# Recognizing a charged and nonpolar site on an SCP2 domain

An antibody facing a mixed surface has to accommodate acids and bases, cover nonpolar side chains, and satisfy exposed backbone, all in a single pose. A site on the SCP2 sterol-binding domain-containing protein of Vineibacter terrae posed this problem for an antibody Fv. All structures and outcomes described here came from computer prediction, and none was measured.

Target sequence: MLDRLPDLVNGNAALVRRGRHLSTTFLVEVGPQAWLVHVRDGRIAGVEQGPFRMASWSFALRGTAEGWAKFWQPVPPPYYQDLFGLLRQNELRFEGDLLPLWANMLYVKGVMGMLRGSRGAS

Starting Fv: VH: QVQLQQSGADLVRPGASVKLSCTASGFTITDFDMHWVKQRPEQGLEWIGRIFAGDGIIKYAPKFQDKATLTADTSSNTAYLQLSSLTSEDTAVYYCGRVLSPSSWGQGTTLTVSS VL: DIVMTQSQKLMSTSVGDRVSITCKASQIIIQFVAWYQQKPGQSPKPLIYLASNRYTGVPDRFTGSGSGTDFTLTINNVQSDDLADYFCLQLFSSRDTFGAGTKLELK

In silico complex, binder last:
């Protein structure tokens, strides 16, 4: 699932450039599944599926399986088009050091959007 | 411009080992998963495994866990599939590839295991 | 392991027809499926990723659809060049699985 992010992100030069100042690890929860996403200069350097021991991350995107599934539809339902919509539906929360998340919000939205079933001219 | 060049056809004896190569151009193998797929004559595609040289994580299909070894040499931008204890069941075409965008597959390597 | 079932092993069609090739997953995989075309003696050619995304260079008469467990590759206005084997591949788990394939041939 999220271990496909290197293939989806690292070949997208515009997205990599957008994240060029981000080097961190962030957590993504998809319902009961947890993932660590390692970023180096906007490239996905690795992805680890939980459970974890003694792992650390700077910030977390904690979402429900249903919220993420709607977000990833080719044509998402109303309020599921972006991460703030998921927040408003109580299907996502942000945790941890939110400064790097806020500074790189367009990159993080782009990374999570690469799992969407639509490739579009966007 | 993305290309995967596989090693040439090989004829080997039962019980031997073989190491097949897949050299990438137009991208670095540290950025993408490299997949290996088996296809026996007139049969479907079987997924062997994948390696991400960026973090060193390797995944195998259960059938190939004790048969196949995936490695990578980042200095030559080359992925390898080693097959051990060869039998006639290992006679197949072996493909390397990227399965997502931009997708690319090698031309395949024909392995014949014959006494 | 997730089983991908292509219930149609062989399909006969005519040039100009619309054909739908199906693939069913043994569990919910959301949109994590890809489609490949393979002609005799050739490497697999990618068509569709993440259920509905066409790769660059794939004609728009190829469309992918589905979510959850049921996925479809639709070929509109079939051309003679489209006669091939078609495979689905699940990308949901850490271990990929192919369907057994569907052969498309002319009547």
């Amino acid at each position: 699932m999220l271990d496909r992010l290197p293939d989806l992100v690292n070949g997208n030069a515009a997205l990599v450039r957008r994240g060029r100042h981000l080097s961190t690890t962030f957590l993504v929860e998809v319902g009961p599944q947890a993932w660590l996403v390692h970023v180096r200069d906007g490239r996905i350097a690795g992805v680890e599926q939980g459970p974890f021991r003694m792992a650390s991350w700077s910030f977390a995107l904690r979402g429900t399986a249903e919220g993420w599934a709607k977000f990833w539809q080719p044509v998402p339902p109303p309020y599921y088009q972006d991460l703030f919509g998921l927040l408003r539906q109580n299907e996502l929360r942000f945790e941890g050091d939110l400064l790097p998340l806020w500074a790189n919000m367009l990159y993080v939205k782009g990374v999570m959007g690469m799992l969407r079933g639509s490739r579009g001219a966007s | 411009q993305v290309q995967l060049q596989q090693s040439g056809a090989d004829l080997v004896r039962p019980g031997a080992s073989v190491k097949l190569s897949c050299t990438a151009s137009g991208f670095t193998i540290t950025d993408f998963d490299m997949h290996w797929v088996k296809q026996r004559p007139e049969q479907g595609l079987e997924w062997i495994g994948r390696i991400f040289a960026g973090d060193g994580i390797i995944k195998y299909a259960p059938k190939f866990q004790d048969k196949a070894t995936l490695t990578a040499d980042t200095s030559s931008n080359t992925a390898y599939l080693q097959l051990s204890s060869l039998t006639s069941e290992d006679t197949a075409v072996y493909y390397c590839g990227r399965v997502l965008s931009p997708s690319s597959w090698g031309q395949g390597t024909t392995l014949t295991v014959s006494s | 392991d997730i089983v991908m079932t292509q219930s149609q092993k062989l399909m006969s069609t005519s040039v100009g027809d619309r054909v739908s090739i199906t693939c069913k997953a043994s569990q919910i995989i959301i949109q994590f499926v890809a489609w490949y075309q393979q002609k005799p003696g050739q490497s697999p050619k990618p068509l569709i990723y993440l259920a509905s995304n066409r790769y660059t260079g794939v004609p728009d008469r190829f469309t992918g659809s589905g979510s959850g467990t049921d996925f479809t590759l639709t070929i509109n206005n079939v051309q003679s060049d489209d006669l091939a084997d078609y495979f689905c591949l699940q990308l949901f788990s850490s271990r990929d699985t192919f369907g057994a394939g569907t052969k498309l041939e002319l009547k």

Heavy- and light-chain residues carry the prefixes H: and L:, target residues carry none, and numbering runs sequentially along each chain. The site joined a helical stretch containing Asp3, Arg4, Asp7 and Leu8 to a strand around Ala45 and a nonpolar region at Trp72 and Leu115. Each mutant was built from and compared with the reference, the best design up to that point.

## 1. L:Leu50Ile

In CDR-L2, L:Leu50 lay against Leu8 and Leu115. Changing it to isoleucine left predicted binding essentially unchanged, and the starting design remained the reference.

Isoleucine only grazed Leu115, Arg116 and Gly117, while L:Gln31 gained a hydrogen bond to the Trp72 backbone. That bond may have offset the looser packing.

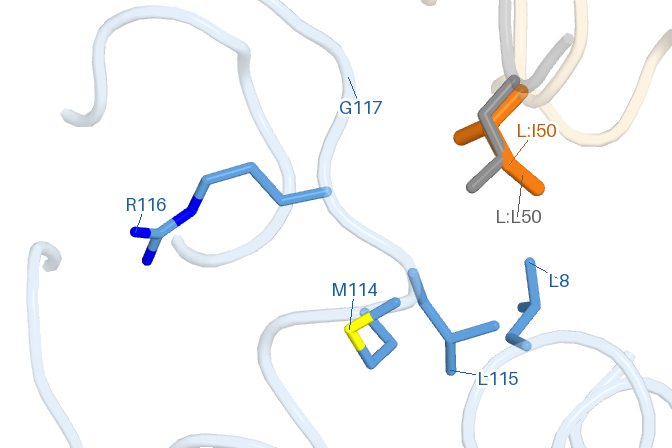
L:Leu50Ile near Leu8, Met114, Leu115, Arg116 and Gly117, with the old side chain gray, the new one orange and target residues blue. Dashes in these pictures mark polar contacts in a single prediction; the description keeps to bonds found in a majority of the models.

## 2. L:Ser93Asp/L:Ser94Asp

Both serines sat in CDR-L3, where the backbone of L:Ser93 hydrogen-bonded to Arg4 and L:Ser94 brushed Asp3 and Arg4. With aspartate at both positions, predicted binding was far weaker, and the pair was dropped.

The Fv adopted a different pose, with L:Asp93 making no lasting contact and L:Asp94 just reaching Leu106. Extra acids might have seemed suited to Arg4, but they may have repelled Asp3 or disturbed the loop that held the arginine.

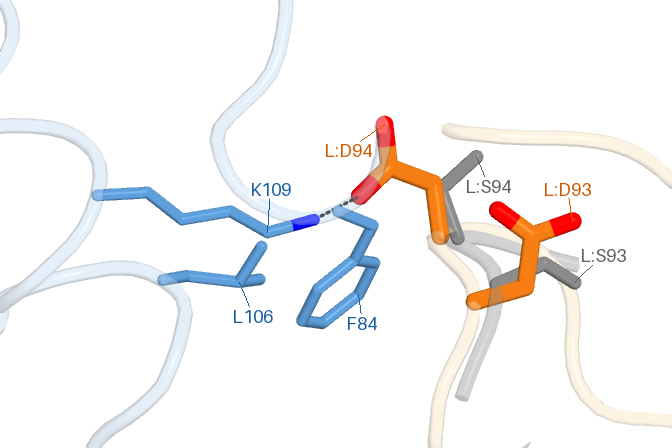
L:Ser93Asp/L:Ser94Asp with Phe84, Leu106 and Lys109, the old binder superimposed on the new pose.

## 3. H:Asp31His/L:Arg54Gln

H:Asp31 of CDR-H1 formed a salt bridge with Arg43 and rested against Asn10, to which its backbone also hydrogen-bonded. L:Arg54 of CDR-L2 had no persistent target contact. The mutant was expected to be a much weaker binder and was discarded.

The pose shifted. Histidine kept the Asn10 interactions and added a hydrogen bond to Asp7, but the salt bridge was gone. Its loss was the likeliest cause, although L:Gln54, also out of contact, could have acted indirectly.

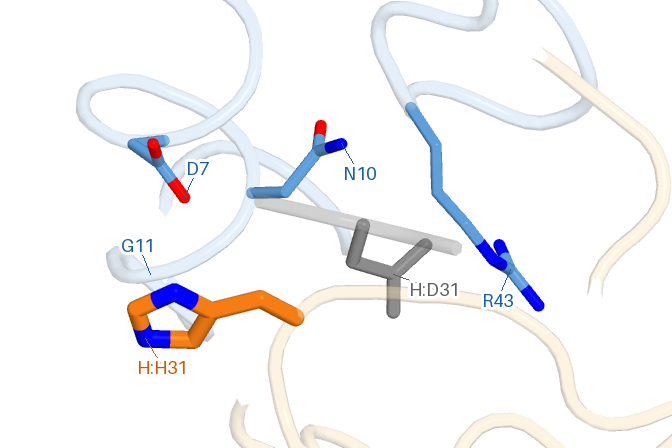
H:Asp31His beside Asp7, Asn10, Gly11 and Arg43.

## 4. H:Asp33Ser

The backbone of H:Asp33, in CDR-H1, hydrogen-bonded to Asp7, and the two carboxylates lay close together. The mutation to serine was computed to be favorable, and this mutant became the reference.

Serine preserved the backbone bond, and H:Asp55 gained a hydrogen bond to the Val47 backbone. A small, neutral side chain probably relieved the repulsion between the acids while keeping the useful main-chain interaction.

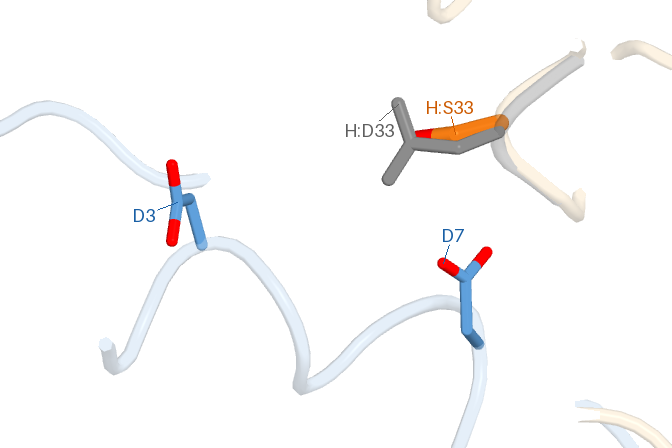
H:Asp33Ser beside Asp3 and Asp7.

## 5. L:Ile30Leu/L:Tyr55Phe

L:Ile30 of CDR-L1 touched Ala69 and Trp72, whereas L:Tyr55 of CDR-L2 did not consistently reach the target. Predicted binding was stronger, so both mutations joined H:Asp33Ser in the reference.

Leucine lay against Trp72 alone, and phenylalanine stayed out of contact. These contacts did not explain the gain. Leucine may have fitted the indole better, but neither mutation was tested separately.

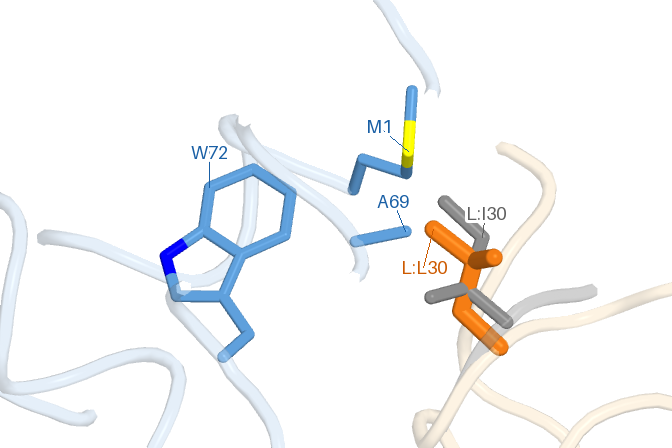
L:Ile30Leu near Met1, Ala69 and Trp72.

## 6. H:Leu100Asn

From CDR-H3, H:Leu100 nestled against Arg4, Asp7 and Leu8. The asparagine mutant was expected to be a weaker binder and was not kept.

Asparagine touched and hydrogen-bonded to Asp7 but lost Arg4 and Leu8. Despite its charged neighbors, this position seemed to need a nonpolar group covering Leu8 and the aliphatic stem of Arg4. An amide also pays to shed water, which the new bond may not have repaid.

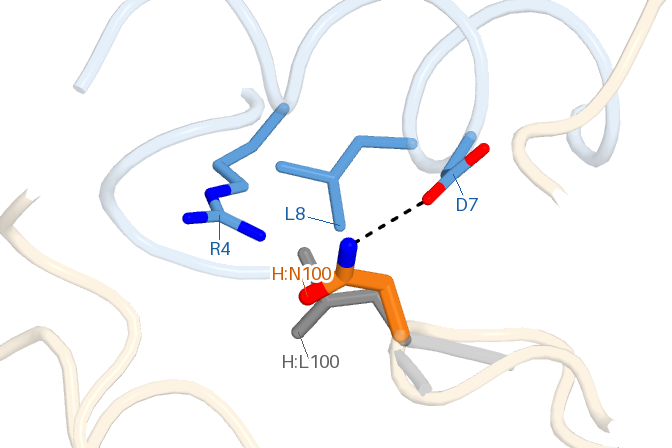
H:Leu100Asn among Arg4, Asp7 and Leu8.

## 7. H:Phe52Tyr/H:Ile57Val

In CDR-H2, the ring of H:Phe52 rested on Pro6 and Ala45, while H:Ile57 skimmed Val47 and Glu48. The pair was computed to be about neutral, and the reference stood.

Tyrosine retained Pro6 and traded the Ala45 contact for a hydrogen bond to the Ile44 backbone. Valine fell out of contact. Keeping a ring against the proline may have preserved what mattered most.

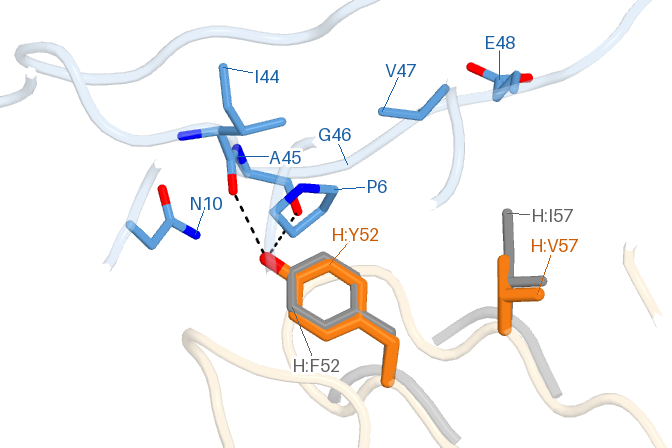
H:Phe52Tyr/H:Ile57Val with Pro6, Asn10 and the strand from Ile44 to Glu48.

## 8. H:Asp31Tyr/H:Phe52Ser

This mutant altered both H:Asp31, the partner of Arg43 and Asn10, and H:Phe52, which covered Pro6 and Ala45. It had weaker predicted binding and was set aside.

Tyrosine kept the Asn10 interactions and leaned on Arg43 without a salt bridge, while H:Ser52 made no stable contact. H:Ser33 gained a hydrogen bond to Asp7, but H:Asp55 lost its bond to Val47. Removing either the charge pair or the ring could have accounted for the decline.

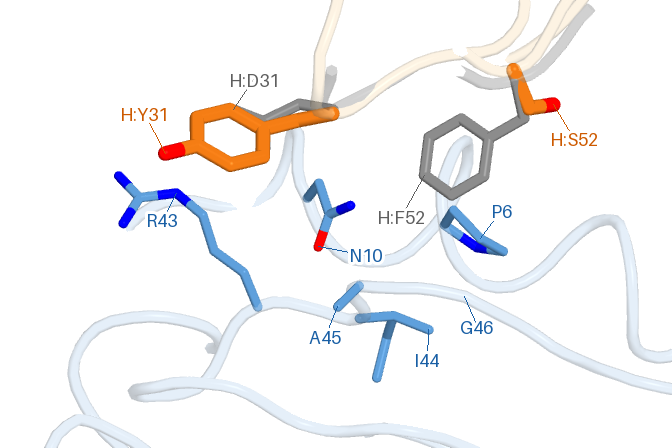
H:Asp31Tyr/H:Phe52Ser with Pro6, Asn10, Arg43, Ile44, Ala45 and Gly46.

## 9. L:Ser94Asp

L:Ser94, in glancing contact with Asp3 and Arg4, was now changed to aspartate by itself. Predicted binding scarcely moved, and the serine stayed.

Aspartate only brushed Asp3, Arg4 and Gln49. This pointed to L:Ser93Asp, or the two adjacent acids together, as the cause of the loss in mutant 2, although the reference had since changed.

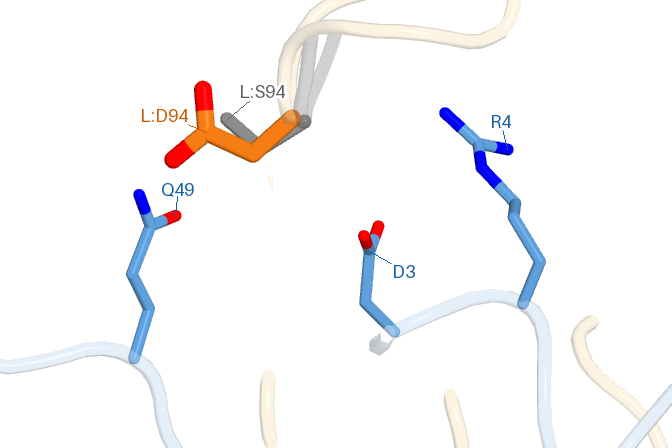
L:Ser94Asp near Asp3, Arg4 and Gln49.

## 10. L:Gln31Asn/L:Ser94Asp

L:Gln31 of CDR-L1 lay against Trp72 and hydrogen-bonded to the Leu115 backbone, while L:Ser94 sat at the fringe by Asp3 and Arg4. The mutant was expected to bind about as well as the reference and did not replace it.

The shorter amide gave up packing against Trp72 but hydrogen-bonded to the backbones of both Trp72 and Leu115, apparently an even exchange. L:Asp94 remained peripheral.

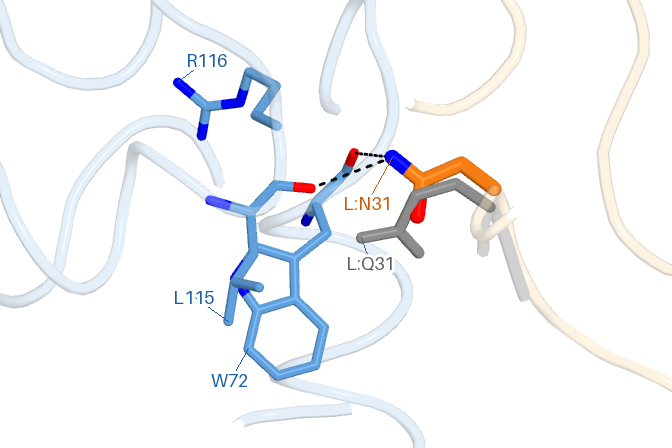
L:Gln31Asn beside Trp72, Leu115 and Arg116.

## 11. L:Leu50Val/L:Ser94Tyr

Valine replaced L:Leu50, which bridged Leu8 and Leu115, and tyrosine replaced L:Ser94 near Asp3 and Arg4. The combination was computed to be unfavorable and was abandoned.

Valine only grazed Leu115 and Arg116, and tyrosine hardly reached Asp3 and Gln49. L:Leu30 lost Trp72, L:Tyr49 lost Leu8, and L:Gln31 lost its bond to Leu115. Isoleucine had been tolerated at L:50, so the wider loosening may have mattered more than the direct loss of packing. A contribution from L:Tyr94 could not be excluded.

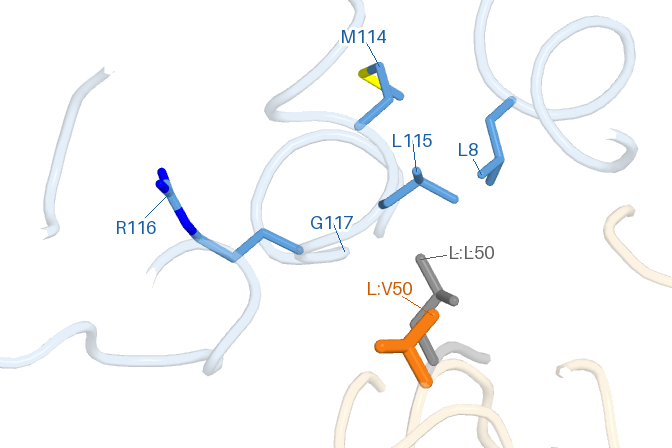
L:Leu50Val near Leu8, Met114, Leu115, Arg116 and Gly117.

## 12. L:Ser94Lys

Here a positive charge took the place of L:Ser94, at the margin of Asp3 and Arg4. No appreciable change in binding was predicted, and the reference was retained.

Lysine made only fleeting contact with Asp3, Arg4 and Gln49. Tolerance of either charge suggested a position that faced mostly solvent.

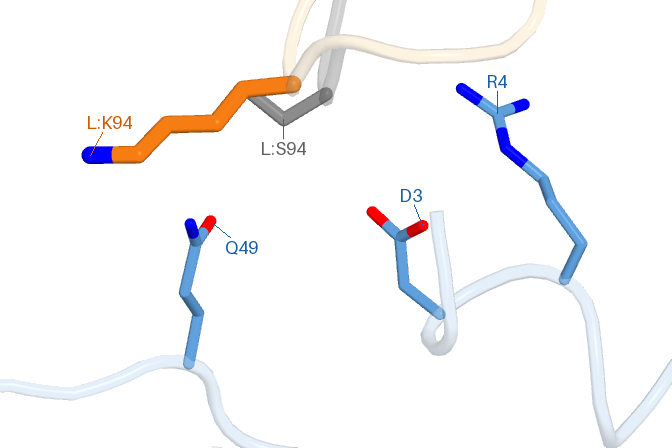
L:Ser94Lys near Asp3, Arg4 and Gln49.

## 13. H:Asp55Phe/L:Leu50Trp

H:Asp55 of CDR-H2 touched Gly46 and hydrogen-bonded to the Val47 backbone, while L:Leu50 contacted Leu8 and Leu115. With both made aromatic, predicted binding was weaker, and neither mutation was carried forward.

Phenylalanine spread over His38, Ala45, Gly46 and Glu48 but lost the Val47 bond. Tryptophan reached Arg4, Leu8, Leu115 and Arg116 and hydrogen-bonded to the Met114 and Leu115 backbones. L:Gln31 also gained a bond to the Trp72 backbone. However, L:Leu30 left Trp72, L:Tyr49 left Leu8, and L:Asn53 lost its bond to the Arg116 backbone. The larger side chains seemed to gain contacts at their neighbors' expense.

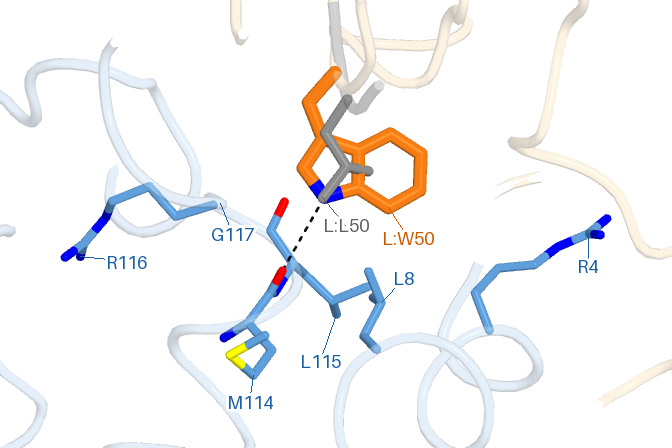
L:Leu50Trp among Arg4, Leu8, Met114, Leu115, Arg116 and Gly117.

## 14. H:Val99Asn/L:Leu50Trp

H:Val99 of CDR-H3 lightly touched Arg4, and its mutation accompanied tryptophan at L:Leu50, between Leu8 and Leu115. This mutant was expected to be a far weaker binder, so the reference was unchanged.

Asparagine lay against Asp7. Tryptophan contacted both target leucines and hydrogen-bonded to the Leu115 backbone. L:Gln31 switched its bond from that backbone to Trp72's, and both it and L:Leu30 stopped packing against Trp72. Crowding by the indole was plausible in both tryptophan mutants, but it was never tested alone.

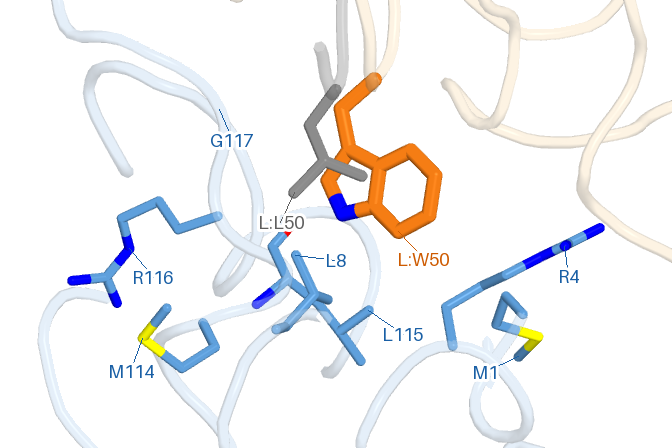
L:Leu50Trp with Met1, Arg4, Leu8, Met114, Leu115, Arg116 and Gly117.

## What the predictions favored

The best design was mutant 5, carrying H:Asp33Ser/L:Ile30Leu/L:Tyr55Phe. Its interface was modelled with confidence, and its predicted binding was far stronger than that of the starting Fv.

Final Fv: VH: QVQLQQSGADLVRPGASVKLSCTASGFTITDFSMHWVKQRPEQGLEWIGRIFAGDGIIKYAPKFQDKATLTADTSSNTAYLQLSSLTSEDTAVYYCGRVLSPSSWGQGTTLTVSS VL: DIVMTQSQKLMSTSVGDRVSITCKASQIILQFVAWYQQKPGQSPKPLIYLASNRFTGVPDRFTGSGSGTDFTLTINNVQSDDLADYFCLQLFSSRDTFGAGTKLELK

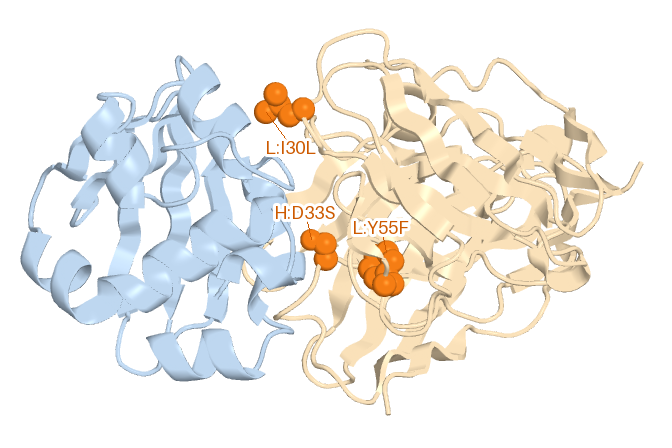
The final complex, with the target pale blue, the binder pale orange and the side chains that differ from the start as orange spheres.

The predictions favored a small neutral residue at H:33 beside Asp7 and a nonpolar one at H:100 over Arg4 and Leu8. Paired mutations gave less direct support to an acid at H:31 for Arg43, an aromatic ring at H:52 against Pro6, and leucine at L:30 against Trp72. Leucine or isoleucine suited L:50, either amide served at L:31, and L:94 accepted either charge.

The modelled interface also included salt bridges from H:Arg50 to Asp3 and from L:Asp96 to Arg4, neither tested by mutation, along with CDR-L3 backbone bonds to Met1 and Arg4. The predictions argued against an acid at H:33, adjacent acids at L:93 and L:94, and exchanging the packing at H:100 for a hydrogen bond. More tentatively, they disfavored valine or tryptophan at L:50, both of which appeared only in mutants that lost neighboring light-chain contacts.